An arginine on a loop of the target stood out in this site, with side chains from both antibody chains gathered around it. The target was a heavy-metal-associated domain-containing protein from Anaerotruncus, possibly just one domain of it, and the binder was an antibody Fv. All structures and binding outcomes here were computed, not measured.

Target sequence: MSRESAYFIVRNLDGKHDLKELKQKLDTLRGVSSVSVNTQNHLVSVDYDSSGVTYDRIEHRLNRLGYEIAADASNIQTQ

Starting design: VH: EVQLVESGGGLVQPGGSLRLSCAASGFDFEYRAMSWVRQAPGKGLEWVSVIWFSGSTYYADSVKGRFTISRHNSKNTLYLQMNSLRAEDTAVYYCARLRRGFSVWGQGTTVTVSS VL: DIVMTQSPSFLSASVGDRVTITCRASQGVINNLLAWYQQKPGKAPKLLIYANTFLQSGVPSRFSGSGSGTEFTLTISSLQPEDFATYYCQQSDVYGIATFGQGTKLEIK

Numbering runs sequentially along each chain, without an antibody numbering scheme. The arginine was target Arg11. In the starting model, heavy CDR-H2 lay against it and against target Glu68 to Ala70. Heavy Arg32, Arg99 and Arg100 formed salt bridges with an acidic set of target residues, Asp56, Glu59 and Asp72. The light chain reached target Ile9, Arg11, His42 and the stretch from Ala71 to Asn75. At each step, a script made substitutions in the incumbent, the best design so far.

## Step 1: light D93L

The light D93L change was predicted to hurt binding badly. Light Asp93, in CDR-L3, had only grazed target Ala70, yet with leucine the complex could not be modelled reliably. So faint a contact did not explain the loss, though the aspartate may have supported the shape of its loop. The substitution was dropped.

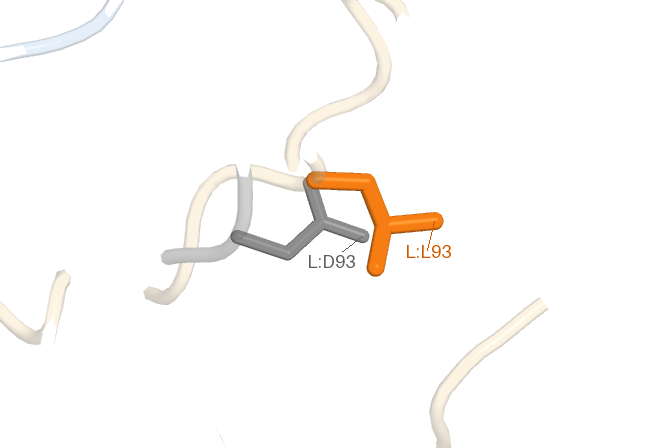
Light D93L, with no target residue near enough to draw; close-ups show the old side chain in gray, the new one in orange and target residues in blue. Here and below, any dashes link polar atoms that lie close in one sampled model; the text goes by what most predictions agree on, which may be fewer bonds.

## Step 2: heavy S54T

With heavy S54T introduced, predicted binding stayed about the same. Heavy Ser54, in CDR-H2, had hydrogen bonded to target Arg11 and Glu68, with a backbone bond to Glu68 as well. Threonine retained the hydroxyl and these bonds while also resting against Glu68, and light Asn31 gained contact with target Ile9. The extra methyl brought no clear benefit, and serine stayed.

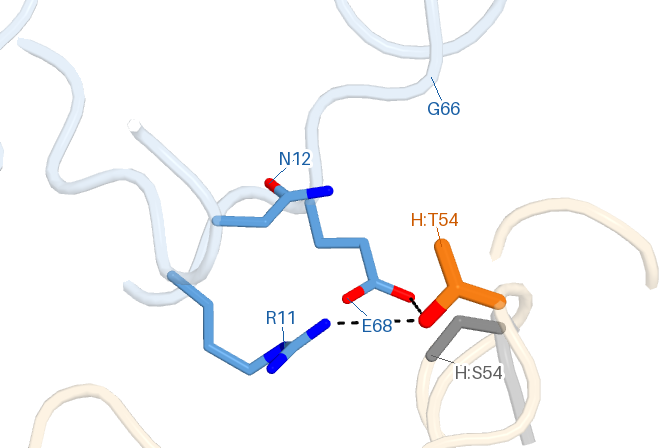
Heavy S54T, shown with target Arg11, Asn12, Gly66 and Glu68.

## Step 3: heavy S56T

As for heavy S56T, predicted binding improved. At this CDR-H2 position, serine's hydrogen bond to target Arg11 gave way to packing by threonine. Heavy Ser54 also lost its bond to Arg11, while light Val94 came against that arginine and heavy Arg100 gained a hydrogen bond to target Tyr55. Arginine has a long hydrocarbon stem, and covering it may have been worth more than exposed hydrogen bonds that compete with water. This design became the incumbent.

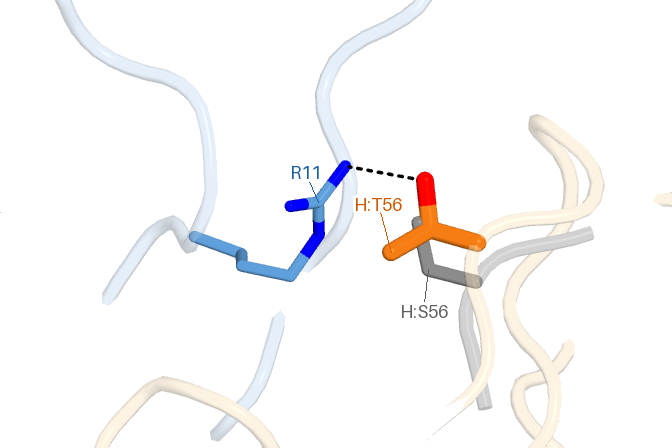
Heavy S56T beside target Arg11.

## Step 4: heavy D28E

The heavy D28E change was neutral for predicted binding. Aspartate and glutamate at this CDR-H1 position both just brushed target His60, on the helix. Extending the same charge by one carbon found no new partner, and Asp28 was retained.

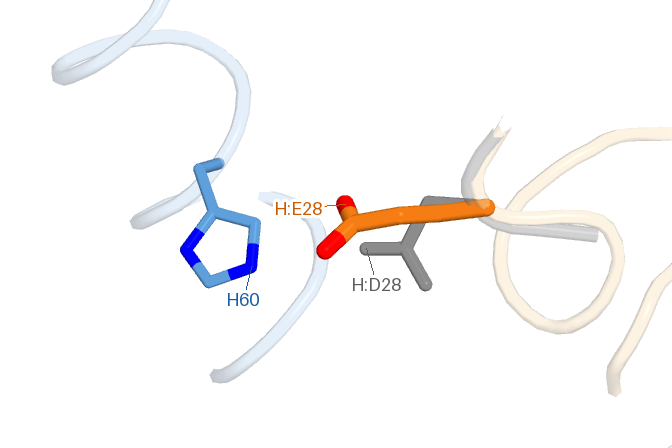
Heavy D28E beside target His60.

## Step 5: heavy R100M and light L55H

When heavy R100M and light L55H were introduced together, predicted binding weakened. Heavy Arg100, in CDR-H3, had made a salt bridge with target Asp72 and had both packed against and hydrogen bonded to target Tyr55. Methionine, long but uncharged, kept only packing with Asp72. Light position 55, in CDR-L2, had no lasting target contact in either form, and light Leu33 lost its contact with target Ala71. Removing the charge was a plausible cause, but the two effects could not be separated. Neither substitution was kept.

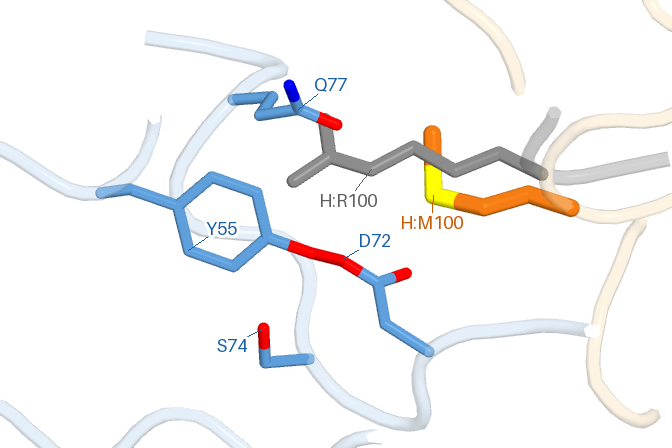
Heavy R100M, shown with target Tyr55, Asp72, Ser74 and Gln77.

## Step 6: heavy S54K

With heavy S54K, predicted binding was essentially unaffected. Lysine gave up serine's side-chain hydrogen bond to target Glu68, lay along Gly66 and Glu68 without forming a salt bridge, and preserved the backbone bond. Heavy Arg32 and Phe53 picked up contacts with target Asn63. Serine, threonine and lysine had now fared alike, suggesting that their shared backbone bond mattered more than the side chain. Ser54 remained.

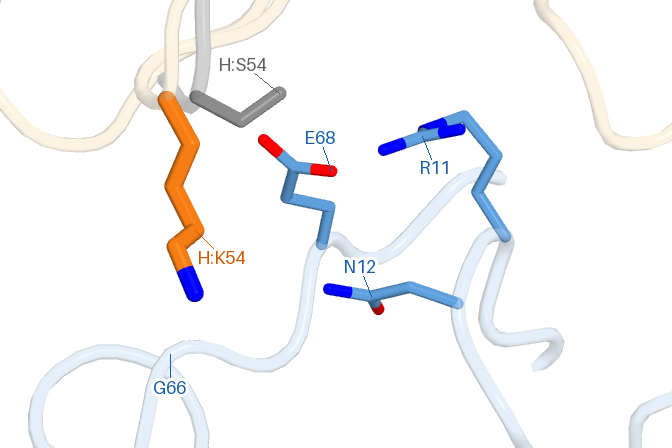
Heavy S54K, shown with target Arg11, Asn12, Gly66 and Glu68.

## Step 7: light L33N

The light L33N change made little difference to predicted binding. Light Leu33, in CDR-L1, had rested on target Ala71, whereas asparagine only skimmed Ala70 and Ala71. That small hydrophobic contact apparently contributed little at this stage. The incumbent kept its leucine.

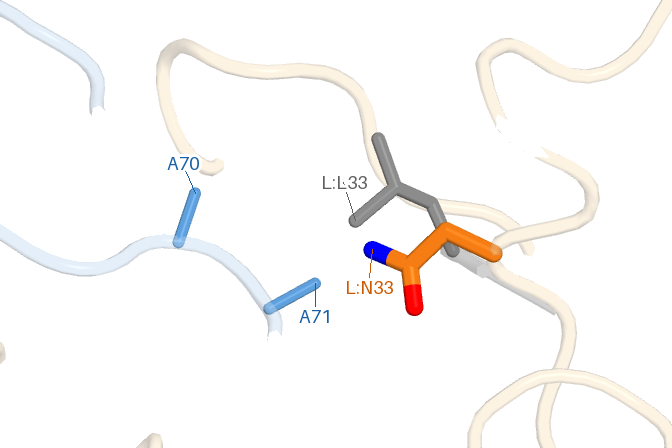
Light L33N beside target Ala70 and Ala71.

## Step 8: heavy R32Y and heavy T56N

Once heavy R32Y and T56N were introduced, predicted binding weakened sharply. In CDR-H1, tyrosine could not replace the salt bridge from Arg32 to target Glu59 and made only glancing contact with target Asn63. In CDR-H2, asparagine hardly reached target Arg11, which light Val94 also left. A new hydrogen bond from heavy Asp28 to target His60 did not compensate. A charge pair and some cover on Arg11 had gone together, so neither substitution could be blamed alone. Both were discarded.

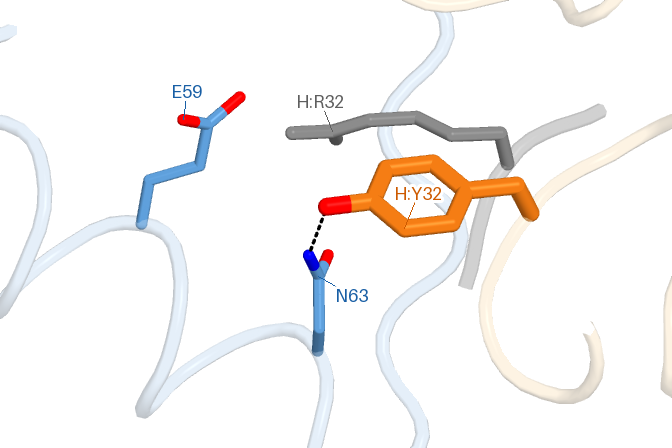
Heavy R32Y, shown with target Glu59 and Asn63.

## Step 9: heavy F53M

In the case of heavy F53M, predicted binding improved. Heavy Phe53, in CDR-H2, had lain against target Glu68 and made a backbone hydrogen bond to it. Methionine preserved both interactions and also contacted target Gly66. Glycine leaves the main chain exposed, and a slender, flexible side chain may have followed that surface better than a rigid ring. Met53 was carried forward.

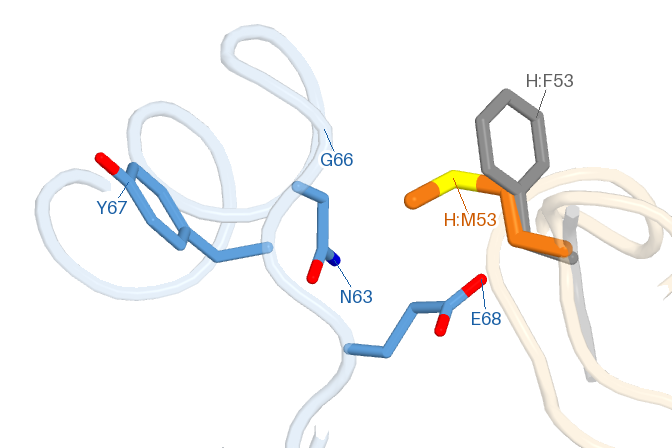
Heavy F53M, shown with target Asn63, Gly66, Tyr67 and Glu68.

## Step 10: heavy W52F

The heavy W52F change was predicted to help binding. Heavy Trp52, in CDR-H2, had spanned target Arg11, Glu68, Ile69 and Ala70. Phenylalanine let go of Ile69 but held the rest, and its neighbors gained packing: heavy Met53 with target Asn63, heavy Tyr58 with Arg11, and heavy Leu98 with Ala70. The smaller ring probably let the surrounding loops settle closer while still offering Arg11 an aromatic surface. Phe52 joined the incumbent.

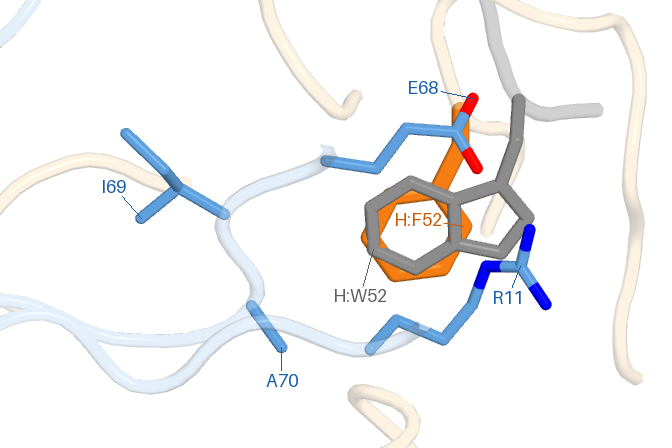
Heavy W52F, shown with target Arg11, Glu68, Ile69 and Ala70.

## Step 11: heavy M53Y

With heavy M53Y introduced, predicted binding fell steeply. Tyrosine retained methionine's contact with target Asn63 but lost Gly66 and Glu68, including the backbone bond. Heavy Ser54 lost its backbone bond to Glu68 too, and heavy Phe52 and Thr56 came off target Arg11. New polar contacts, from heavy Tyr31, Arg32 and Thr56 to target Asn63, Asp56 and Glu68 respectively, did not make up for this. Phenylalanine had been accommodated here earlier, so the added hydroxyl may have pushed a tight fit too far and displaced CDR-H2. Met53 stayed.

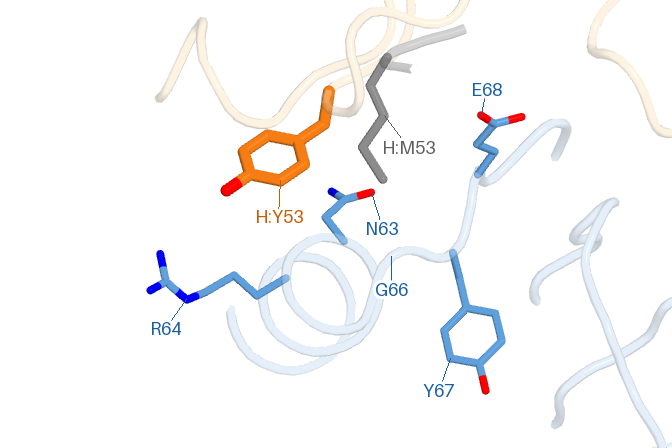
Heavy M53Y, shown with target Asn63, Arg64, Gly66, Tyr67 and Glu68.

## Step 12: heavy D28S and light I30G

With heavy D28S and light I30G together, predicted binding suffered greatly. Heavy Asp28 had been in marginal contact with target His60, as had light Ile30 with target Asn41, and neither replacement held a contact. Next door in CDR-L1, light Asn31 lost its packing against target Ile9 and Asn41 and its hydrogen bond to the Asn41 backbone. Glycine may have loosened that loop, although a part for D28S could not be excluded. Both were dropped.

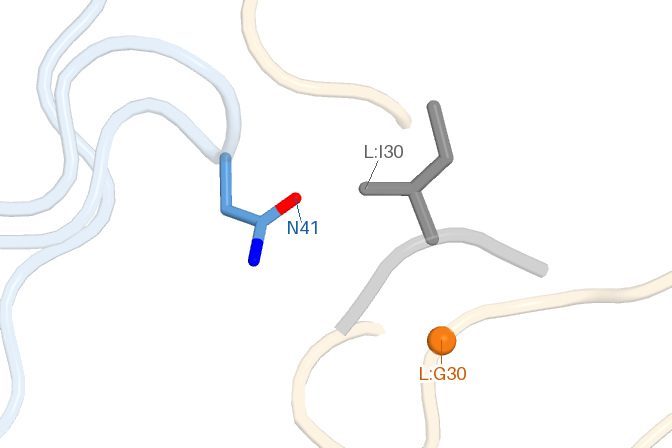
Light I30G beside target Asn41.

## Step 13: light Q56E

The light Q56E change was predicted to hurt binding. Neither glutamine nor glutamate at this CDR-L2 position touched the target consistently. Light Asn31 lost packing with target Asn41, and light Phe54 with target Tyr7. The effect seemed indirect, and the contacts did not reveal its cause. The incumbent was unchanged.

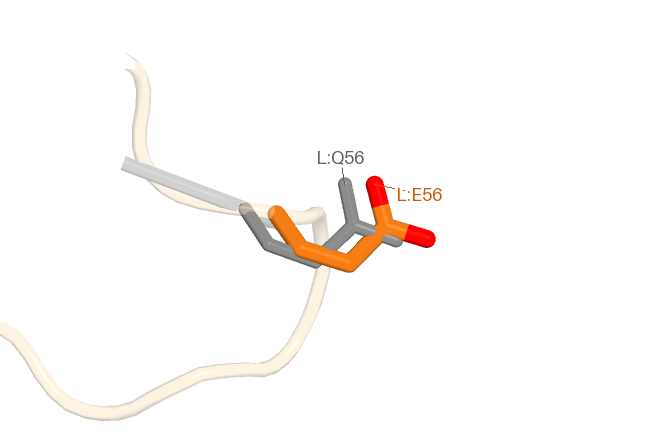
Light Q56E, with no target residue near enough to draw.

## Step 14: heavy F52L

When heavy F52L was introduced, predicted binding weakened drastically. Phenylalanine had covered target Arg11, Glu68 and Ala70, but leucine yielded no trustworthy bound arrangement. Since tryptophan and phenylalanine had both supported the complex, the position seemed to need a flat aromatic ring, which branched leucine could not supply. Phe52 was retained.

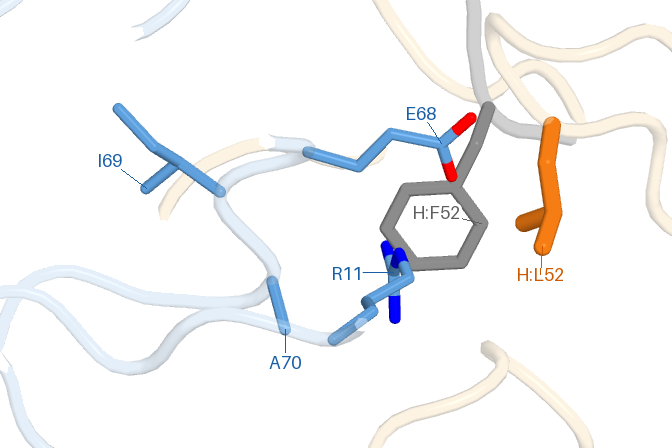
Heavy F52L, shown with target Arg11, Glu68, Ile69 and Ala70.

## Step 15: heavy R100N

As for heavy R100N, predicted binding suffered badly. In this incumbent, heavy Arg100 lay against target Tyr55, Asp72 and Ser74, with a backbone hydrogen bond to Asp72. Asparagine still touched Asp72 and bonded to its backbone, but reached neither Tyr55 nor Ser74. Light Phe54 shifted from target Tyr7 and Ser74 to Ile76. Taken with the methionine variant, this suggested a need for both arginine's reach and its charge near Asp72. Arg100 stayed.

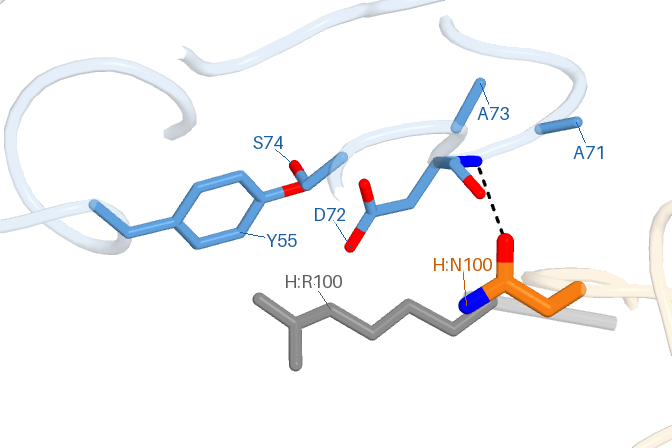
Heavy R100N, shown with target Tyr55, Ala71, Asp72, Ala73 and Ser74.

## Step 16: light D93Q

The light D93Q change was predicted to be very harmful to binding. Light Asp93 still only grazed target Ala70, but glutamine, like leucine, left the binding position uncertain. Polarity alone was apparently insufficient. The short, charged side chain may have organized CDR-L3, something the target contacts could not establish. Asp93 was kept.

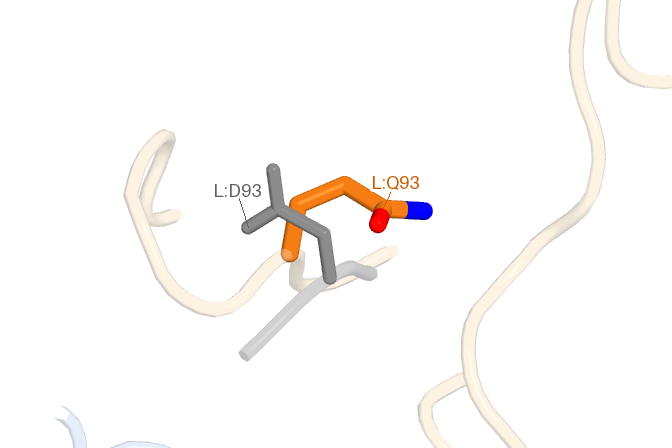
Light D93Q, with no target residue near enough to draw.

## Step 17: light F54N and light Q56E

With light F54N and Q56E introduced together, predicted binding improved. Light Phe54, in CDR-L2, had lain across target Tyr7, Ala73, Ser74 and Asn75. Asparagine exchanged that packing for a hydrogen bond to the Asn75 backbone, while light Glu56 again made no lasting contact. Light Asn32 gained bonds to the backbone of target Gln77 and Gln79, and light Leu33 met target Ile76.

Because Q56E alone had been unfavorable in the same incumbent, the gain pointed to F54N, although it was never tried alone. A small amide may have made room for the target's polar C-terminal tail to settle against the light chain. Both substitutions were carried forward.

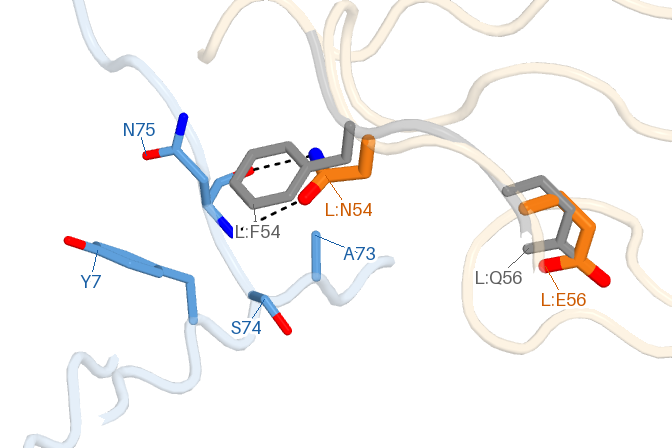
Light F54N and Q56E, shown with target Tyr7, Ala73, Ser74 and Asn75.

## Step 18: light N54W

With light N54W, predicted binding suffered severely. Tryptophan kept the hydrogen bond to the target Asn75 backbone and added packing against Ser74, Asn75 and Gln77, and heavy Thr56 gained a bond to target Arg11. However, light Asn32 lost its bond to the target Gln79 backbone, and light Asn52 its bond to target Gln77. As with phenylalanine, a bulky ring seemed to interfere with the neighbors' hold on the tail. Asn54 remained.

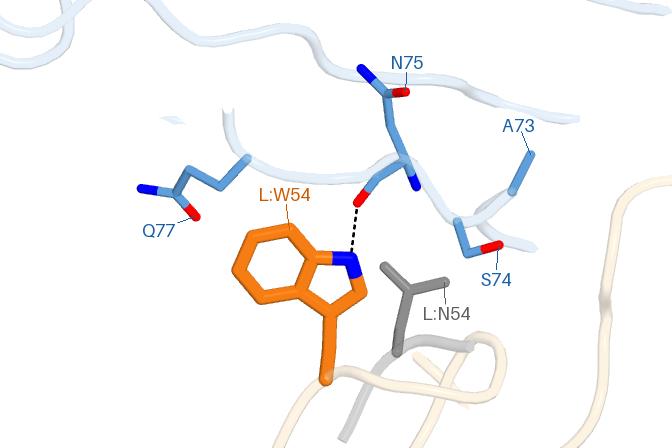
Light N54W, shown with target Ala73, Ser74, Asn75 and Gln77.

## The final incumbent

The best design was the one from step 17, carrying heavy W52F, F53M and S56T with light F54N and Q56E. It was predicted to bind far better than the start, and its interface was modelled with confidence.

Final design: VH: EVQLVESGGGLVQPGGSLRLSCAASGFDFEYRAMSWVRQAPGKGLEWVSVIFMSGTTYYADSVKGRFTISRHNSKNTLYLQMNSLRAEDTAVYYCARLRRGFSVWGQGTTVTVSS VL: DIVMTQSPSFLSASVGDRVTITCRASQGVINNLLAWYQQKPGKAPKLLIYANTNLESGVPSRFSGSGSGTEFTLTISSLQPEDFATYYCQQSDVYGIATFGQGTKLEIK

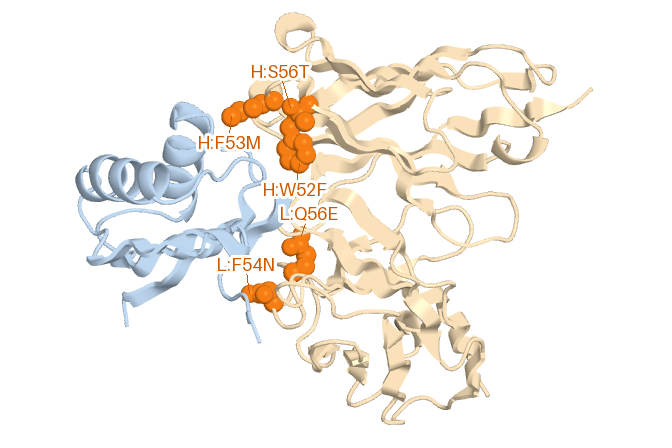
The whole final complex, with the target in pale blue, the binder in pale orange and side chains that differ from the start as orange spheres.

## What this target wanted

Around target Arg11 and Glu68 to Ala70, the predictions favored a closely fitted CDR-H2: a compact aromatic phenylalanine at heavy 52, a flexible methionine at heavy 53 and threonine at heavy 56. Heavy 54 tolerated varied side chains, all of which kept the backbone bond to Glu68. Heavy Tyr58 and light Tyr95 completed the cover on Arg11.

Opposite target Asp56, Glu59 and Asp72, the favored designs kept arginines at heavy 32, 99 and 100. The evidence was clearest for Arg100, since Arg32 was changed only in a pair and Arg99 never. Along the target's tail, the predictions favored a small polar residue at light 54, with light Asn32, Asn52 and Asn54 supplying hydrogen bonds, largely to the target backbone.

The predictions argued against leucine at heavy 52, tyrosine at heavy 53, a short neutral residue at heavy 100 and bulky rings at light 54. They also favored keeping light Asp93 and, less certainly, light Ile30, even though both scarcely met the target.